A minibinder against bacterial acetophenone carboxylase

The binder covers a surface of bacterial acetophenone carboxylase made of two short strands and the loops around them, where hydrophobic side chains lie beside polar and acidic ones.

Target sequence: MSTRQSRTLIIENGSTCCAECKKAIAPAGTSWKSGAALSRTKVIDIPGSTSSTHPDVEIRHFSCPACGALLDSETALPEDPFLDDILTNK

The binder has 87 residues and meets this surface with three helices.

Starting sequence: DNEKEEKERKVERLFRLIVKMFELNGVNLSEEELYNIKRQIRIPFFSGNGSKIEIFKRYYRIFKKLVEGGYLPDEFLEELKEIFKIQ

Predicted starting complex, target first:
Amino acid sequence: MSTRQSRTLIIENGSTCCAECKKAIAPAGTSWKSGAALSRTKVIDIPGSTSSTHPDVEIRHFSCPACGALLDSETALPEDPFLDDILTNK
Amino acid sequence: DNEKEEKERKVERLFRLIVKMFELNGVNLSEEELYNIKRQIRIPFFSGNGSKIEIFKRYYRIFKKLVEGGYLPDEFLEELKEIFKIQ
Repeated sequence: MSTRQSRTLIIENGSTCCAECKKAIAPAGTSWKSGAALSRTKVIDIPGSTSSTHPDVEIRHFSCPACGALLDSETALPEDPFLDDILTNK
Repeated sequence: DNEKEEKERKVERLFRLIVKMFELNGVNLSEEELYNIKRQIRIPFFSGNGSKIEIFKRYYRIFKKLVEGGYLPDEFLEELKEIFKIQ
């Protein structure tokens, strides 16, 4: 039995899966993003920053490693950890 | 009920704030990216656990860096604090 979590993610047989191709990405209840294909796109570039940091705001894309479907996106600074998106079958 | 409506209003306020941040900086996100970002910020308002703190910290850091660089007005930080009611 599967439970839809988003347009692109389901939980099926105890795993977080791509909704498009059903590839199991991670055990349910764990972080799934490290099992996905990651791409980063810098969307705000502050050349020659005047602050103590050089923040380059990026959009991270997490895609199915099997079929390439875009599963999720998040806004981050380069040093930020992935936002936890732990999906459970509750 | 009224609690669910209040949570949805907060999610909408935060989402619009994020979109405005991108608009002011000339960034045009796809419908899929916007859906994913909105879904991600929505979860902690309905879970009732500490995940709200992680969303707040993420956007506070981003907004603060942009404000310090002159790419975002200071009121974005104040609005973010108001949405999360962080003391």

All structures and outcomes here are computed, with each change judged from a predicted interface rather than by experiment. Each round alters the running best, and substitutions are always in the binder.

We begin in helix 2 with Asn36Tyr/Ile37Val. Asn36 hydrogen-bonds to target Ser73, while Ile37 only grazes the strands. The modelled interface deteriorates. Tyr36 spreads onto target Leu70 and Leu71 but gives up the hydrogen bond, and Val37 reaches less of the surface; either loss could matter.

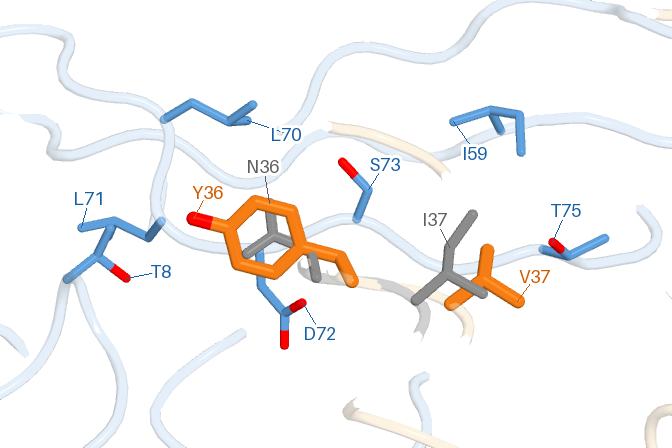
Asn36Tyr/Ile37Val near target Leu70, Ser73 and Thr75, with old side chains gray, new ones orange and target residues blue. Throughout, dashed lines are the polar contacts of just the one model drawn; only those that persist from model to model count as bonds in the text.

Round two is Met21Phe/Lys65Arg. Met21, in helix 1, brushes target Thr75, and Lys65, in helix 3, rests on target Pro55 and Leu77. Predicted affinity hardly moves, so neither is kept. Phe21 meets target Val57 and Arg65 pairs with target Glu79, but hydrophobic contacts lost elsewhere may cancel these gains.

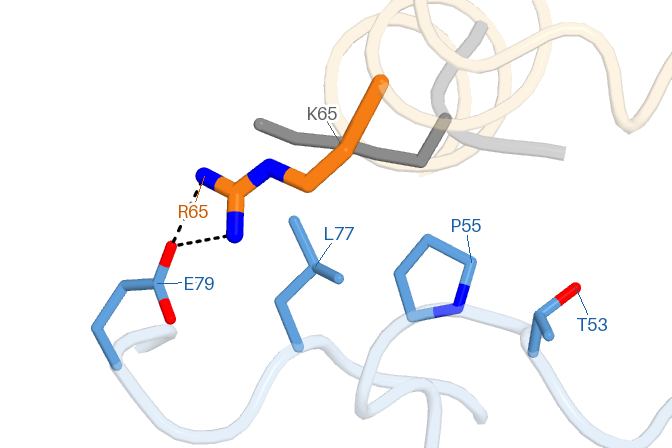
Lys65Arg beside target Pro55, Leu77 and Glu79.

Next comes Phe22Val/Ile43Val. Phe22, in helix 1, lies against target Ile44, Ile59 and Thr75; Ile43, in helix 2, skims target Asp85. This design is predicted to bind more weakly. Val22 scarcely reaches target Ile59 and Val43 has no lasting partner, suggesting that valine is too small here.

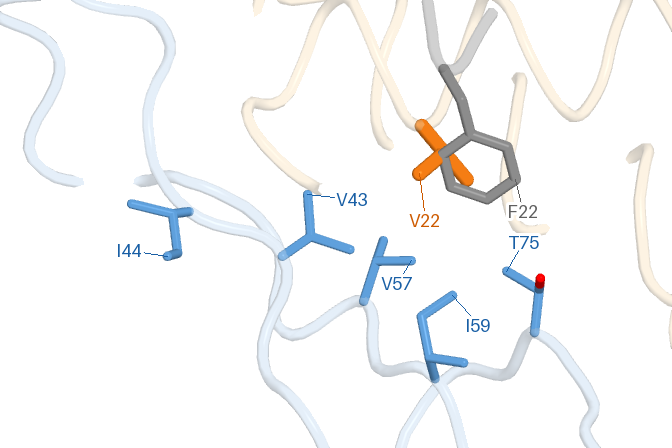
Phe22Val facing target Ile44, Ile59 and Thr75.

Round four tries Ile62Val/Lys65Arg in helix 3. Ile62 covers target Val57 and Thr75 through Leu77, sharing that leucine with Lys65. The modelled interface is about as good as before, and the starting design stays. Val62 covers less, perhaps offsetting the salt bridge from Arg65 to target Glu79.

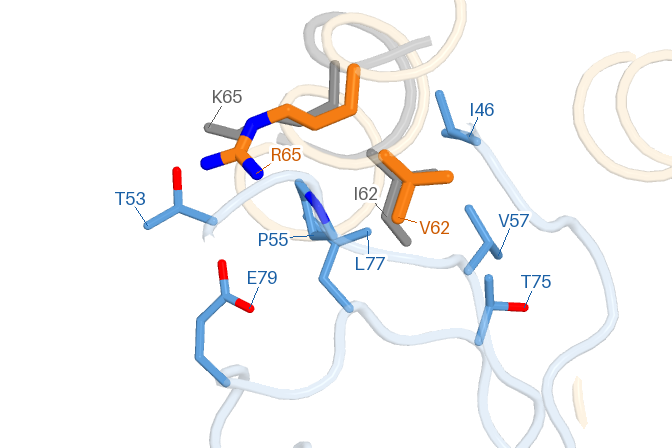
Ile62Val/Lys65Arg near target Val57, Leu77 and Glu79.

Tyr35Asp/Lys65Trp follows. Tyr35, in helix 2, lies along target Arg7 and hydrogen-bonds to its backbone; Lys65 touches target Pro55 and Leu77. Predicted affinity falls. Trp65 adds contact with target His54, but Asp35 holds nothing steadily, so losing the tyrosine is a plausible cost.

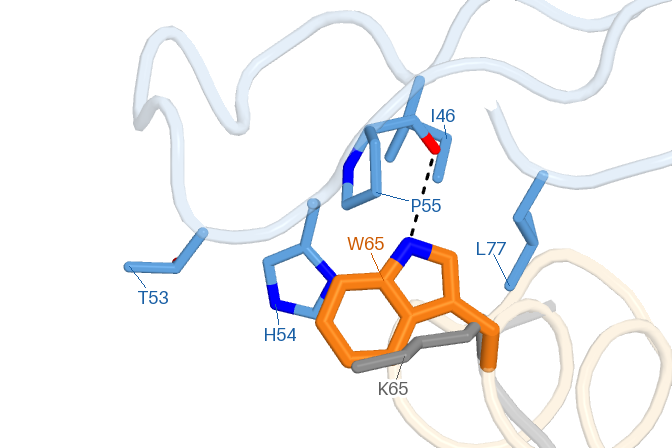
Lys65Trp beside target His54, Pro55 and Leu77.

Round six brings Asn25Leu/Ile37Phe. Asn25, in helix 1, touches target Ile44, and Ile37 only just reaches the strands. The modelled interface improves, making this the running best. Leu25 meets target Val43 and Ile44, and Phe37 settles onto target Ile59, Ser73 and Glu74. Fuller hydrophobic packing probably helps, though we cannot divide the credit.

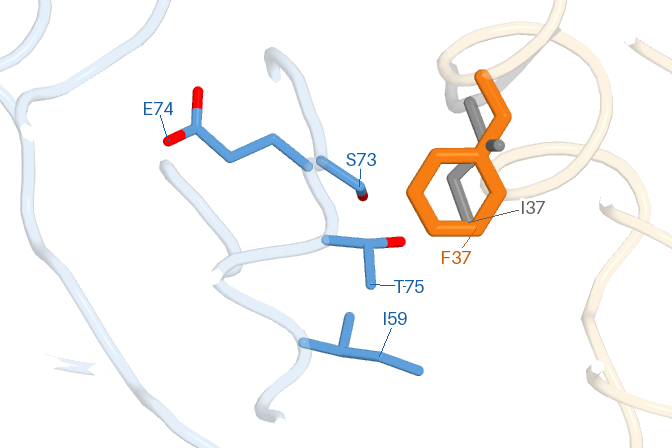
Ile37Phe facing target Ile59, Ser73 and Glu74.

On that background comes Asn36Asp/Pro44Tyr in helix 2. Asn36 sits on target Asp72 and Ser73, while Pro44 has no regular partner. Predicted affinity is essentially unchanged, and the pair is dropped. Tyr44 reaches target Leu83 and Leu87, and Asp36 pairs with target Arg7, but repulsion from target Asp72 may erase the benefit.

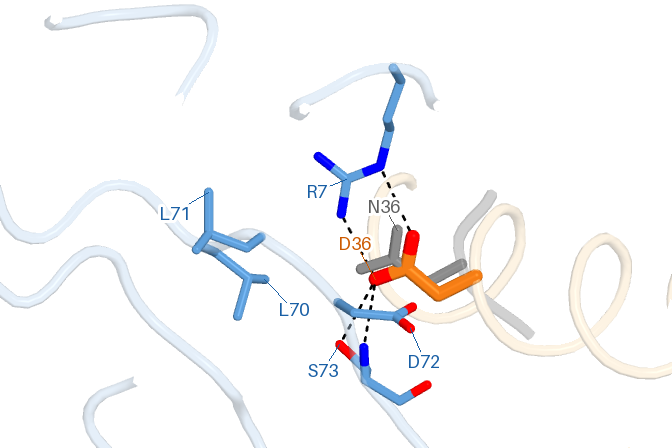
Asn36Asp near target Arg7, Asp72 and Ser73.

Round eight is Phe22Tyr/Tyr35Phe. Phe22 now contacts target Val43, Ile59 and Thr75, and Tyr35 holds target Arg7. The result is expected to be a weaker binder. Tyr22 gains a hydrogen bond to target Thr75, while Phe35 loses the one to the target backbone. That loss, or the cost of burying a hydroxyl, could be responsible.

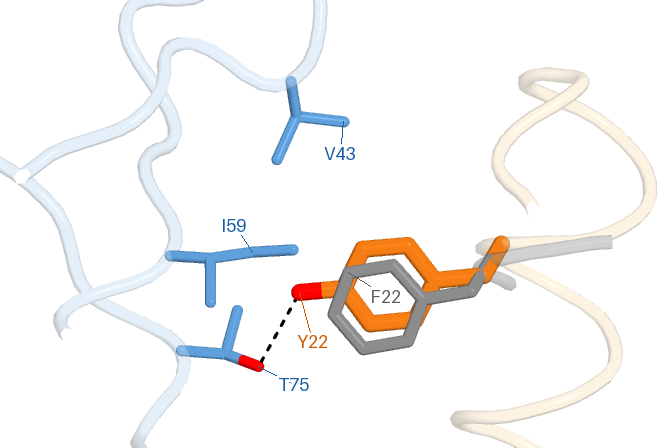
Phe22Tyr against target Val43, Ile59 and Thr75.

Then we have Glu32Trp/Arg58Lys. Glu32, in helix 2, grazes target Leu70. Arg58, in helix 3, forms salt bridges with target Glu74 and Asp80 and hydrogen bonds with the target backbone at Thr75 and Pro81. Predicted affinity falls sharply. Although Trp32 adds packing, Lys58 retains only target Thr75 and Asp80, suggesting that an amine cannot replace arginine's broad guanidinium group.

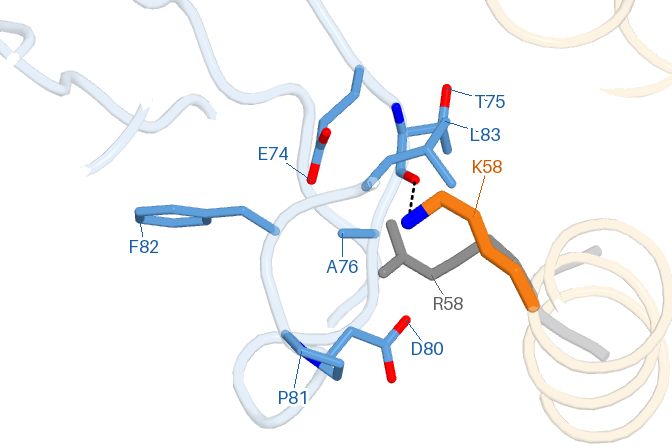
Arg58Lys among target Glu74, Thr75, Asp80 and Pro81.

Round ten tries Tyr59His/Lys65Arg in helix 3. Tyr59 by now only brushes target Thr75, and Lys65 rests on target Leu77. This design is predicted to bind more tightly and becomes the running best. His59 makes no stable contact, but Arg65 bridges target Asp56 and Glu79, and binder Gln40 gains hydrogen bonds. The bridge to Asp56, absent from the earlier arginine variants, may contribute, as may an indirect effect of His59.

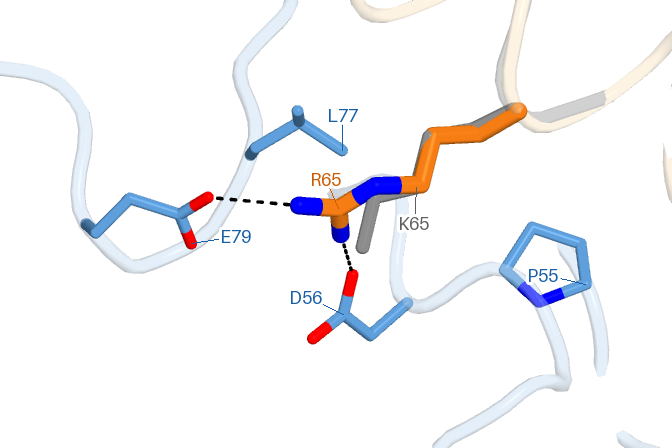
Lys65Arg beside target Asp56, Leu77 and Glu79.

Next is Phe22Tyr/Asn36Asp, changing the ring on target Val43, Ile59 and Thr75 and the amide bonded to target Ser73. The modelled interface deteriorates. Tyr22 bonds to target Thr75 and Asp36 to target Arg7, yet a hydroxyl in a hydrophobic patch and an acid beside target Asp72 may cost more than they return.

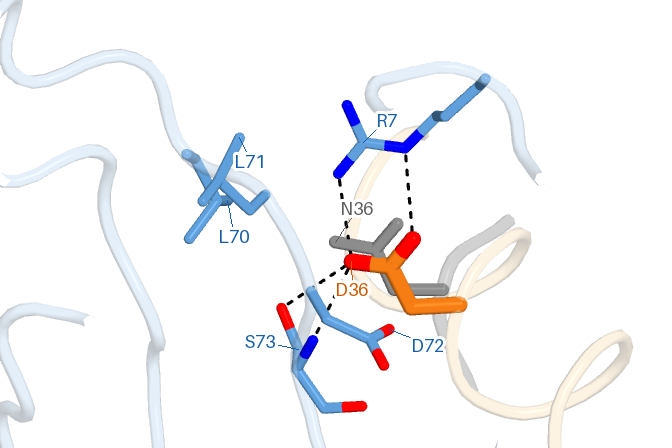
Asn36Asp beside target Arg7, Asp72 and Ser73.

Round twelve is Leu29Phe/Arg65Glu. Leu29, in a loop, skims target Ile59, while Arg65 pairs with target Asp56 and Glu79. Predicted affinity falls. Phe29 sits more fully on Ile59, but Glu65 touches only target Pro55. Both salt bridges are gone, making the charge reversal the likelier cause.

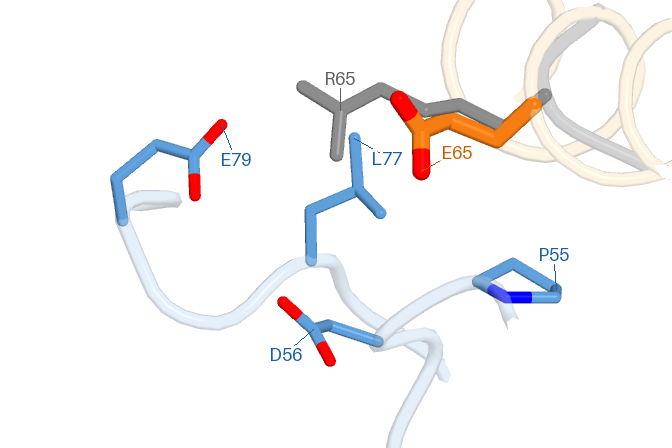
Arg65Glu near target Pro55, Asp56 and Glu79.

Now consider Asn36Asp/Ile62Val. Asn36 bonds to target Ser73, and Ile62 spans target Val57 and Thr75 through Leu77. The modelled interface deteriorates markedly. Asp36 again lies near target Asp72, and Val62 lets go of Leu77. Each appeared earlier in a neutral pair, so the contacts do not readily explain a drop this large.

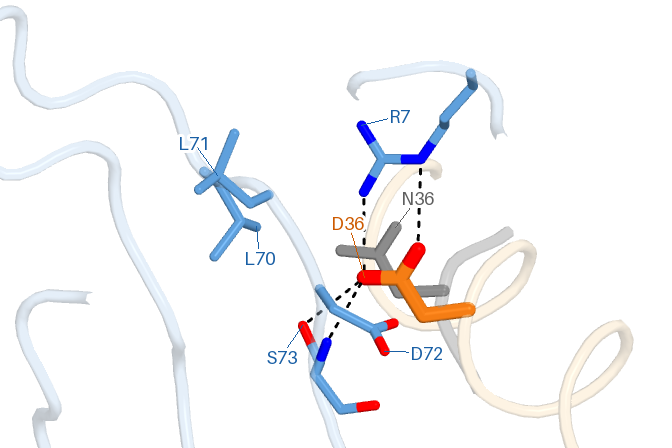
Asn36Asp with target Arg7, Leu70, Asp72 and Ser73.

Round fourteen brings Leu25Lys/Glu33Tyr. Leu25 leans on target Ile44, and Glu33, in helix 2, hydrogen-bonds to target His61. This is expected to be a much weaker binder. It cannot be placed reliably on the target, so new contacts are unknown; a charge against hydrophobic surface and a bulky ring at a polar contact are both suspects.

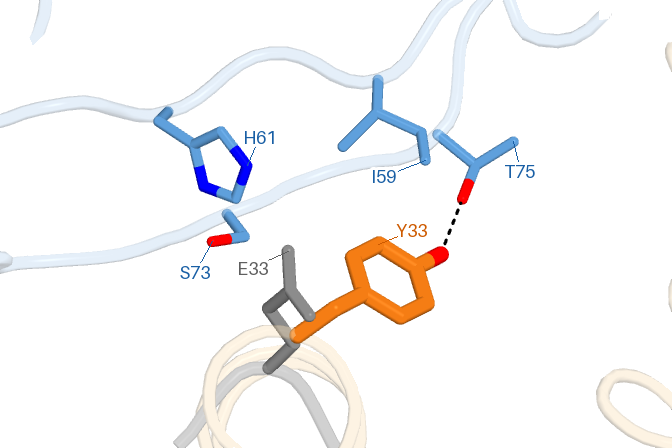
Glu33Tyr near target Ile59, His61 and Ser73.

Arg39Phe/Arg58Tyr comes next. Arg39, in helix 2, pairs with target Asp72 and Asp85, and Arg58 with target Glu74 and Asp80. Predicted affinity falls steeply. The binder's placement is again uncertain, plausibly because neutral rings leave those acids without their positive partners.

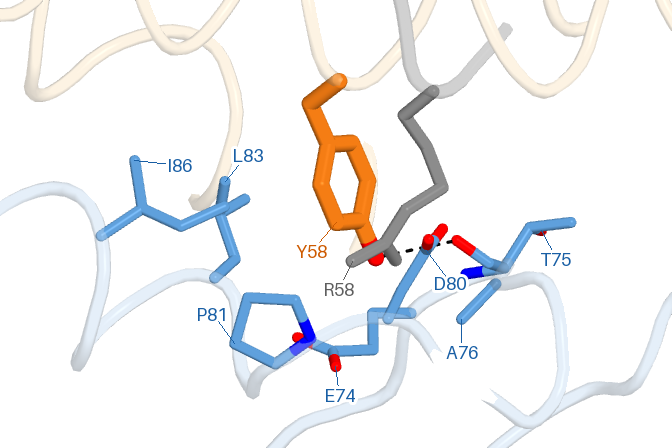
Arg58Tyr near target Glu74, Asp80 and Leu83.

Round sixteen tries Tyr35Lys/Gln40Arg in helix 2. Tyr35 holds target Arg7, and Gln40 hydrogen-bonds to target Lys33, Asp72 and Asp85. The design is predicted to bind far more weakly. Arg40 bridges both aspartates but approaches the positive Lys33, while Lys35 finds no steady partner. Repulsion and the missing ring may both count.

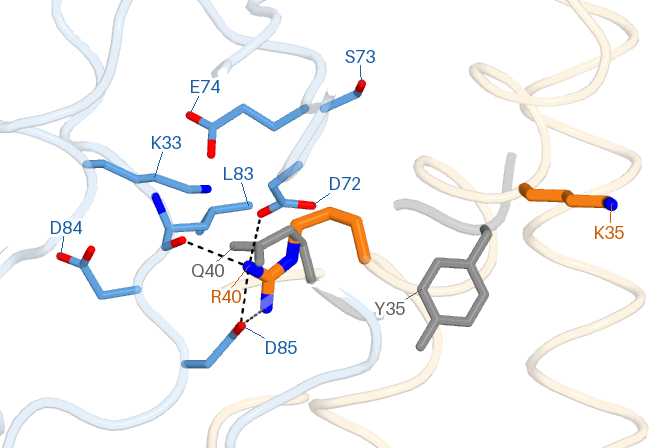
Tyr35Lys/Gln40Arg with target Lys33, Asp72 and Asp85.

Phe22Tyr/Tyr35Phe now returns on the newer running best, where Phe22 still covers target Val43, Ile59 and Thr75 and Tyr35 still holds target Arg7. The modelled interface deteriorates severely. The hydrogen bonds trade places as before, and binder Gln40 also loses its bonds to target Lys33 and Asp85, which may explain the larger penalty.

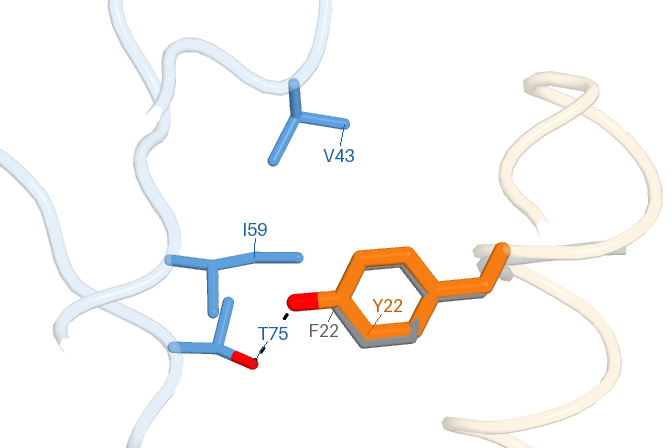
Phe22Tyr facing target Val43, Ile59 and Thr75.

Round eighteen is Phe22Tyr/Phe37Glu. Both original rings touch target Ile59, with Phe37 extending over target Ser73 and Glu74. Predicted affinity falls. Both new side chains hydrogen-bond to target Thr75, apparently a poor exchange for nonpolar cover over the strands.

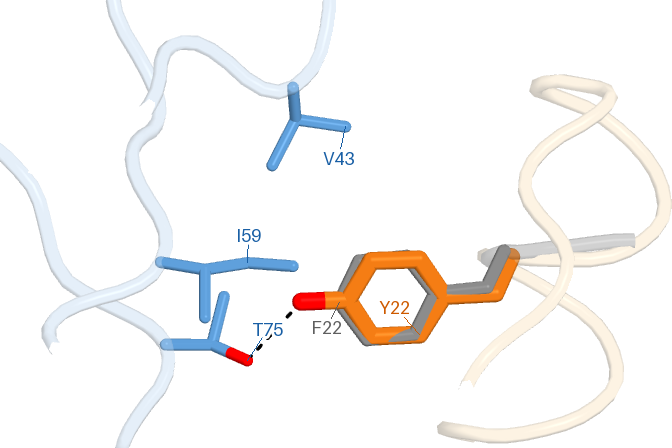
Phe22Tyr beside target Val43, Ile59 and Thr75.

The best design overall comes from round ten and carries Asn25Leu/Ile37Phe/Tyr59His/Lys65Arg. Its interface is modelled with confidence, and it is predicted to bind far more tightly than the starting design.

Final sequence: DNEKEEKERKVERLFRLIVKMFELLGVNLSEEELYNFKRQIRIPFFSGNGSKIEIFKRHYRIFKRLVEGGYLPDEFLEELKEIFKIQ

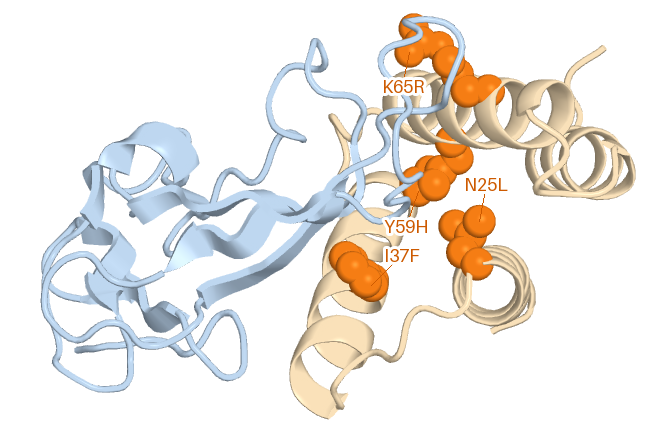
The final complex, with the target pale blue, the binder pale orange and the Asn25Leu/Ile37Phe/Tyr59His/Lys65Arg side chains as orange spheres.

So what does this target want? Substitutions come in pairs here, so single-position preferences remain inferences. The predictions favor substantial hydrophobic side chains, binder Phe22, Leu25, Phe37 and Ile62, over target Val43, Ile44, Val57 and Ile59. They favor arginines at binder positions 39, 58 and 65 facing the target's acids, and hydrogen bonds from binder Glu33, Tyr35, Asn36 and Gln40.

They argue against shrinking binder Phe22, putting polar groups on the hydrophobic patch, replacing binder Tyr35, or exchanging binder Arg58 even for lysine. They also give no reward to the designs that gain a salt bridge at position 36 or 40 by placing a charge beside a like one, so neutral amides remain the favored choice there.